User: The target is the phosphocarrier protein NPr from Brenneria roseae: MLKEKITVRNKNGLHARPATILAKLSRRYQSKIELVYKDKIIKVKGIVGILSAGISGGSTLEVVCDGDDEQDAMCEIKALFASGFGEE
The starting nanobody, numbered sequentially along its chain: QVQLVESGGGLVQAGGSLRLSCAASGYTDSIYVMGWFRQAPGKEREGVAAMFSRSGLTLYADSVKGRFTISRDKGKNTVYLQMDSLKPEDTATYYCAATAVLSSGEVVKHWGQGTQVTVSS

Model: All structures and binding effects here are computed, not measured.

User: Is the A50L mutant predicted to lose affinity for the target?

Model: No, predicted affinity is about preserved. In CDR2, A50 has no stable contact, and leucine only grazes the target's S83 and G86, apparently too little to matter. The starting design stays.

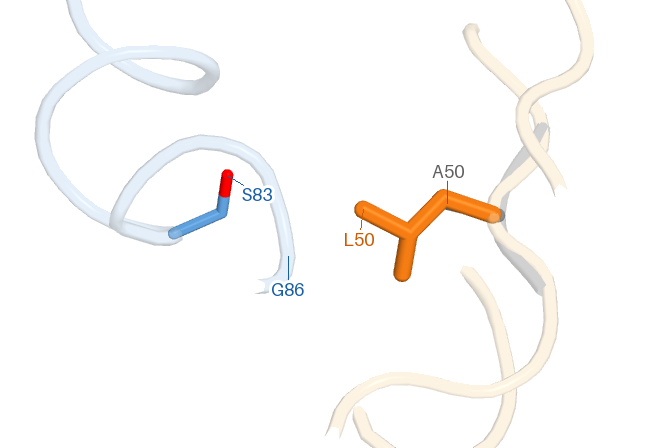
A50L near target S83 and G86, with the old side chain gray, the new one orange and target residues blue. Throughout, dashed lines are the polar contacts of just the one model drawn; some don't hold up in repeat predictions, and the text doesn't count them.

User: True or false: V101L is predicted to bind less tightly than the best design so far.

Model: True, much less tightly. In CDR3, valine rests against the target's C75. Leucine also reaches K78, but the binder's G105 loses its backbone hydrogen bond to that lysine and V107 loses contact with it. The longer side chain may displace its neighbors, so valine stays.

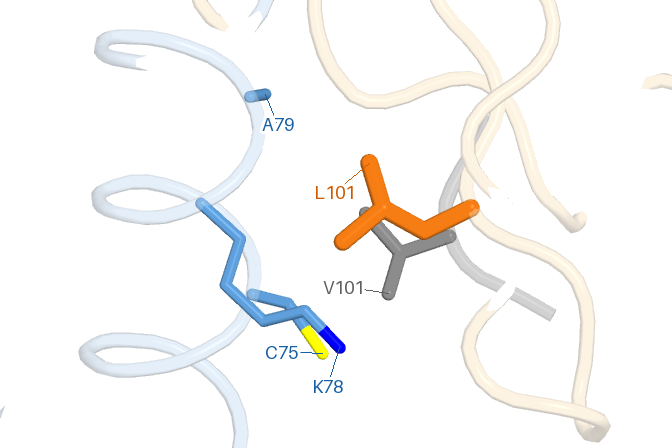
V101L with target C75, K78 and A79.

User: Tell me what G105F does to predicted affinity.

Model: It raises it. Glycine at this CDR3 position offers only a backbone hydrogen bond to the target's K78. Phenylalanine keeps that bond and lies against L2, E4, Q71, M74, C75 and K78. The ring probably buries the nonpolar parts of these side chains, which glycine leaves uncovered. This becomes the best design so far.

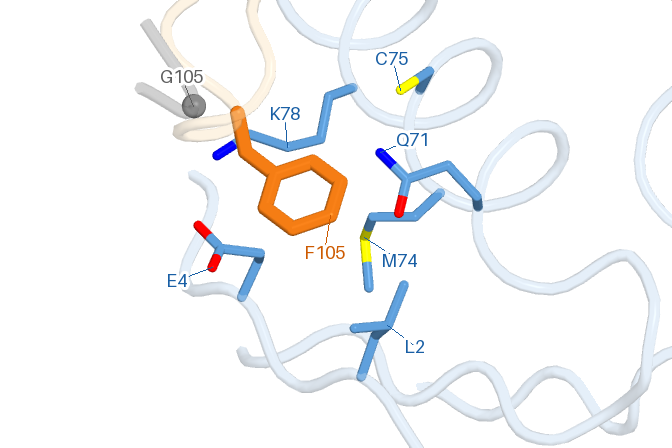
G105F with target L2, E4, Q71, M74, C75 and K78.

User: Does the mutant with F52W, F105M and V107W lose predicted affinity?

Model: Yes, a great deal. M105 retains only the target's M74 from the ring's broad patch. In CDR2, W52 trades target L25 for A79 and hydrogen bonds to the E76 backbone, while in CDR3, W107 trades A82 for C75. Losing the ring may contribute, but the effects cannot be separated, and none is kept.

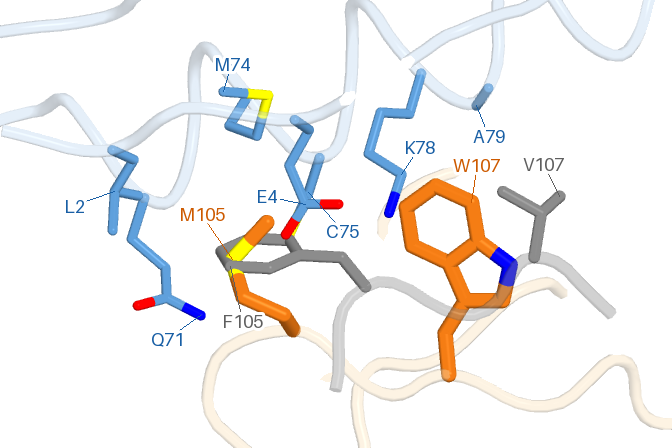
F105M and V107W with target residues including M74, C75 and K78.

User: True or false: V101I, F105Y and K109R together weaken predicted binding.

Model: True. I101 still touches the target's C75, and R109 in CDR3 forms a salt bridge with E88 where lysine only brushed S83. However, Y105 leaves the patch that phenylalanine covered and just skims K78. The new charge pair apparently cannot make up for that, and the mutant is dropped.

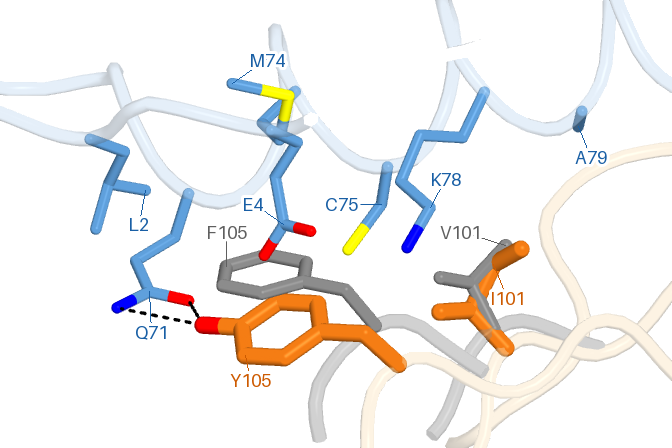
F105Y and V101I with target residues including M74, C75 and K78.

User: What do F52I, S53R and F105W do to predicted affinity?

Model: They lower it sharply. I52 and W105 touch the same target residues as the phenylalanines did, but W105 lacks the backbone bond to K78. In CDR2, R53 loses serine's backbone bond to the target's E76, and the binder's S55 also loses a hydrogen bond to E76. Preserved packing may not offset lost hydrogen bonds. None is kept.

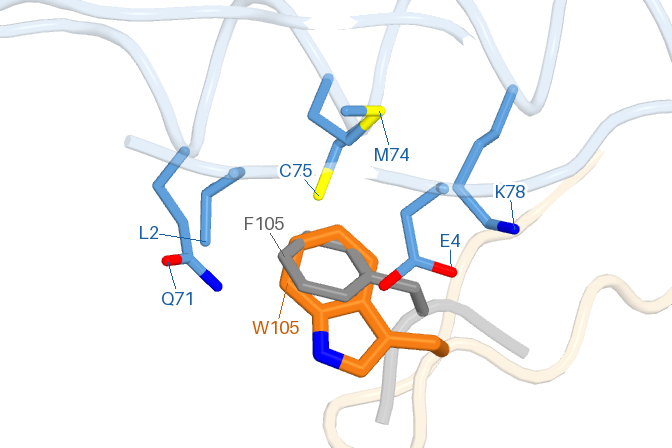
F105W with target residues including L2, M74 and K78.

User: Is affinity expected to fall with Y32R, F52Y and S53N?

Model: Yes, steeply, and the mutant is discarded. Beforehand, Y32 in CDR1 touches the target's D72, C75 and E76, F52 sits against L25, E76 and L80, and S53 bonds to E76. The mutant cannot be placed reliably on the target, so no new contacts are available to explain the loss.

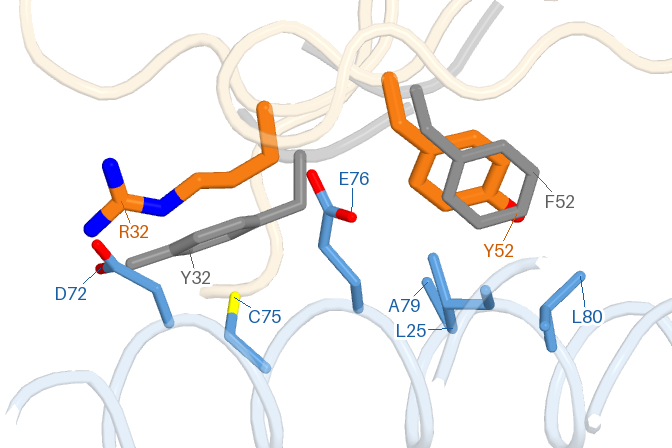
F52Y and Y32R with target residues including L25, D72, E76 and L80.

User: True or false: R54N is predicted to bind less tightly than the best design so far.

Model: True. This CDR2 arginine forms a salt bridge with the target's D72. Asparagine still touches D72 and E76 and adds a hydrogen bond to Y29, but it is neutral, and the binder's S53 loses its bond to E76. Positive charge seems to suit this acidic spot, so arginine stays.

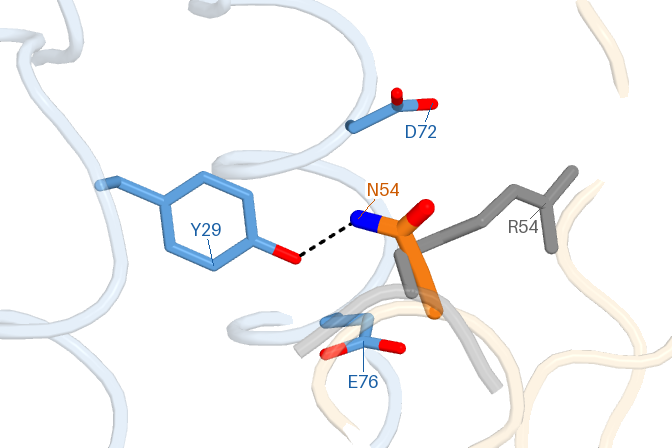
R54N with target Y29, D72 and E76.

User: Tell me how Y32R, F105Y and K109H affect predicted affinity.

Model: They lower it. R32 replaces a hydrogen bond to the target's D72 with a salt bridge but loses E76, and H109 touches A82. Y105 covers much of the patch this time, yet misses L2, Q71 and the backbone bond to K78. Tyrosine may fit less well than phenylalanine, though neither mutant tests it alone. None is kept.

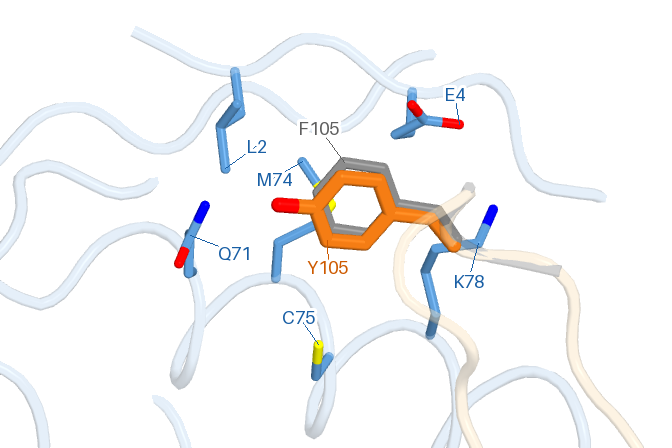
F105Y with target residues including E4, M74, C75 and K78.

User: Does S55D lose predicted affinity?

Model: Yes, heavily. This CDR2 serine hydrogen bonds to the target's E76, touches Y29, and bonds through its backbone to R28 and E76. Aspartate gains a salt bridge with R28 but gives up the rest, and the binder's F52 and S53 also lose E76. Repulsion between the two carboxylates plausibly shifts the loop. Serine stays.

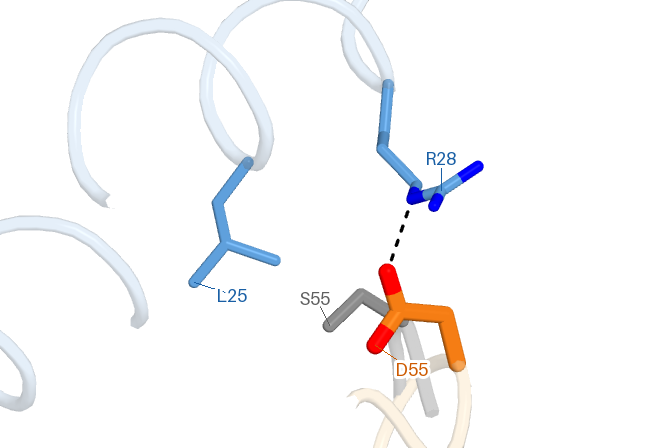
S55D with target L25 and R28, the old binder superimposed on the new pose.

User: True or false: F52I, S55A and V107I together weaken predicted binding.

Model: True. Both isoleucines keep their predecessors' target partners. A55 retains the backbone bonds but, lacking a hydroxyl, loses the side-chain bond to the target's E76, along with the Y29 contact. That may contribute, although the isoleucines could also fit less snugly. The G105F design remains the best so far.

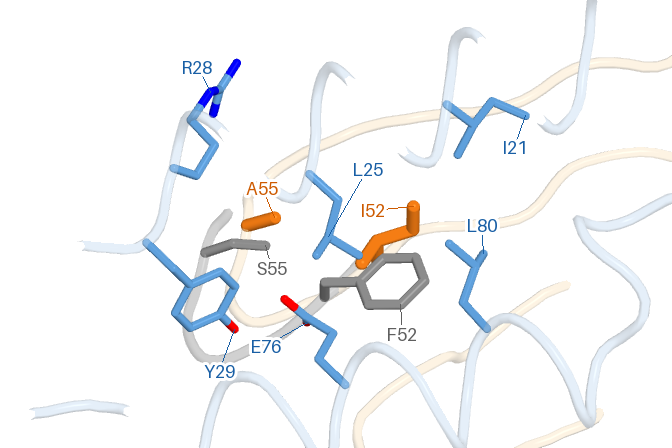
S55A and F52I with target residues including L25, R28, E76 and L80.

User: What happens to predicted affinity with V33L, L57F and T99I?

Model: It rises. In CDR1, L33 settles against the target's A79, which valine only brushed. In CDR2, F57 extends from L25 to K24 and R28, and in CDR3, I99 extends from A79 to A82 and S83. The framework's F37 and G47 also engage target G86, the latter through a backbone hydrogen bond. Wider nonpolar coverage probably helps, and all three mutations carry forward.

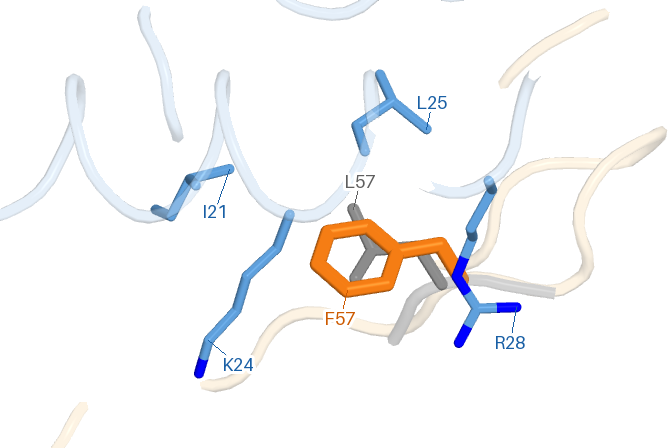
L57F with target I21, K24, L25 and R28.

User: Does adding F57L, I99Y and K109N cost predicted affinity?

Model: No, predicted affinity improves. L57 and Y99 keep the same target partners, so that coverage needs no ring at 57. N109 gives up lysine's contacts with the target's A82 and E88, but also removes a positive charge near R9. The binder's E44 now touches E88, while S53 and Y60 regain backbone bonds to E76 and R17. No single mutation can take the credit, and this becomes the best design so far.

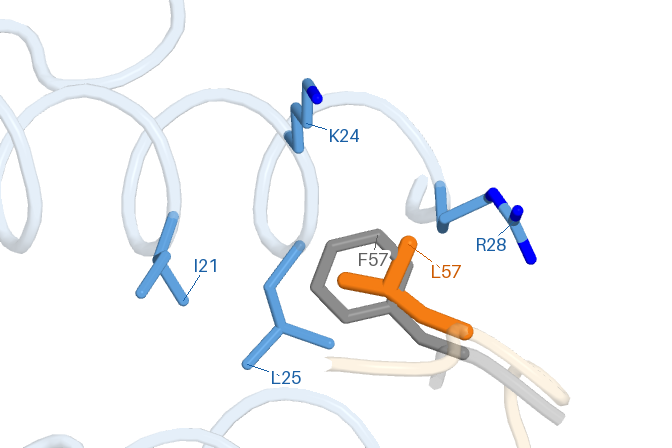
F57L with target I21, K24, L25 and R28.

User: True or false: L33R, F52Y and V101A together are predicted to weaken binding.

Model: True, greatly, and they are dropped. The original residues make largely nonpolar contacts: L33 with the target's A79, F52 with L25, E76 and L80, and V101 with C75. Adding polar groups and trimming valine could disrupt these, but no trustworthy complex emerges to show it.

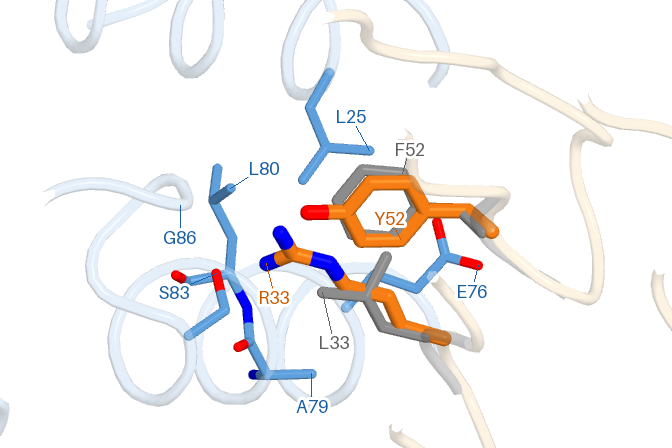
F52Y and L33R, overlaid on the earlier design's pose, with target residues including L25, A79 and L80.

User: Tell me what L57E does to predicted affinity.

Model: It lowers it greatly. Leucine lies against the target's K24, L25 and R28. Glutamate might seem to suit the basic pair, but it forms no salt bridge and loses R28. The binder's contacts with G86 also vanish, as does Y99's with A79. The site probably favors a nonpolar group against L25 and the hydrocarbon stems of its neighbors. Leucine stays.

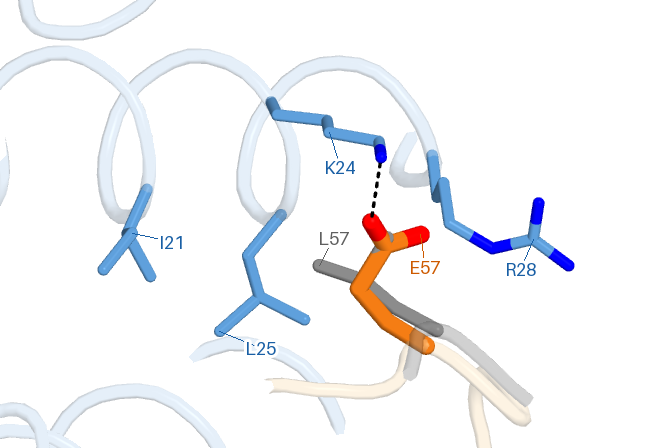
L57E with target I21, K24, L25 and R28.

User: Is affinity predicted to drop with Y32W, Y99Q and F105G?

Model: Yes, by a lot. W32 adds the target's D72 and Q99 keeps tyrosine's partners, but G105 retains only the backbone bond to K78. The framework also shifts from target G86 to F85. Since adding the ring at 105 helped on its own, removing it likely contributes. None is kept.

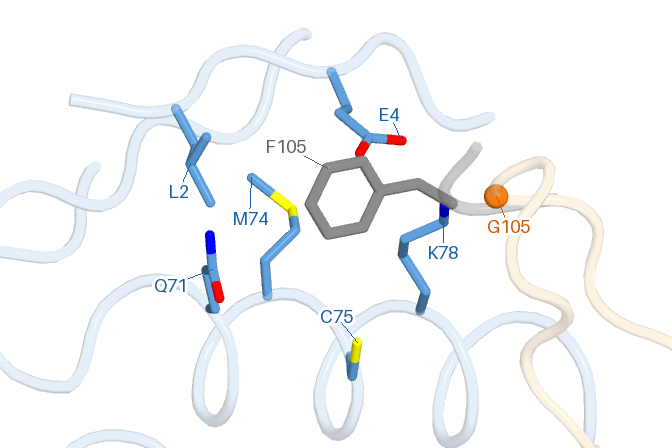
F105G with target residues including L2, M74, C75 and K78.

User: True or false: the mutant with G56N, L57A and F105P is predicted to bind less tightly.

Model: True. In CDR2, G56 skims the target's R28, whereas N56 finds no lasting partner. A57 keeps R28 but loses K24 and L25. P105 only grazes E4 and K78, and proline has no backbone NH to donate. Two nonpolar contact areas shrink together, a plausible cause, and the mutant is set aside.

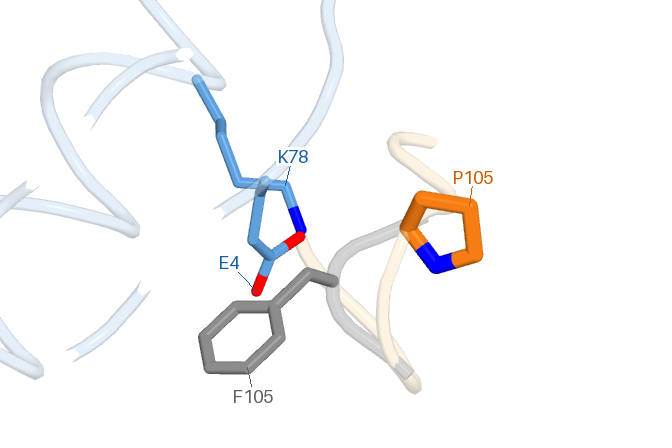
F105P with target E4 and K78, the old binder superimposed on the new pose.

User: What do R54K, G56N and L57K do to predicted affinity?

Model: They lower it severely, so none is kept. K54 preserves the charge that paired with the target's D72, N56 restricts a flexible glycine position, and K57 puts positive charge where leucine met K24 and R28. Repulsion is conceivable, but the modelled placement is too uncertain to identify a cause.

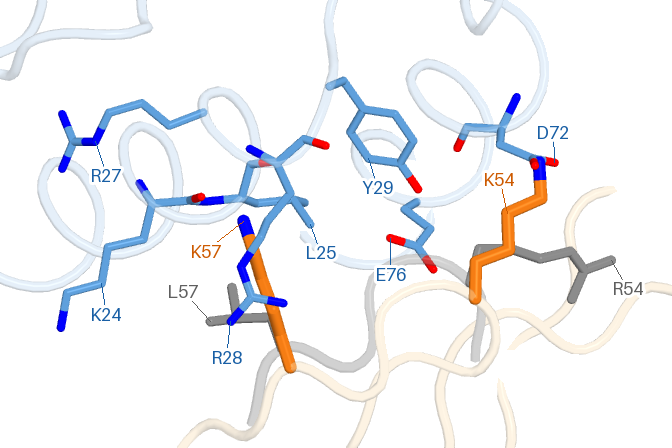
L57K and R54K, overlaid on the earlier design's pose, with target residues including K24, R28 and D72.

User: Which design is best overall, and what does this target want?

Model: The best carries V33L, T99Y, G105F and K109N. It is predicted to bind far better than the start, with a confidently modelled interface: QVQLVESGGGLVQAGGSLRLSCAASGYTDSIYLMGWFRQAPGKEREGVAAMFSRSGLTLYADSVKGRFTISRDKGKNTVYLQMDSLKPEDTATYYCAAYAVLSSFEVVNHWGQGTQVTVSS

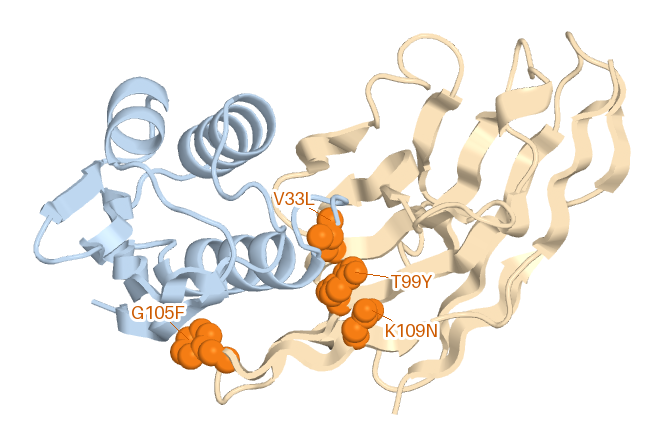
The final complex, with the target pale blue, the binder pale orange and side chains differing from the start as orange spheres.

The predictions favor phenylalanine at binder position 105, covering the target's patch around L2, M74, C75 and K78. They also favor nonpolar contact along the helices: V101 at target C75, L33 and Y99 at A79, V107 at K78 and A82, and F52 and L57 at L25. Support for 33, 52, 99 and 107 comes only from combined mutations.

On the polar side, they favor arginine at 54 for the target's D72 and serine at 55 for E76, with the binder's framework meeting target G86 and E88.

They disfavor acidic residues at 55 and 57, leucine at 101 and asparagine at 54. Every mutant replacing F52 or F105 also fares worse, though always alongside other mutations. A new salt bridge is not favored when it comes at the cost of existing packing or hydrogen bonds.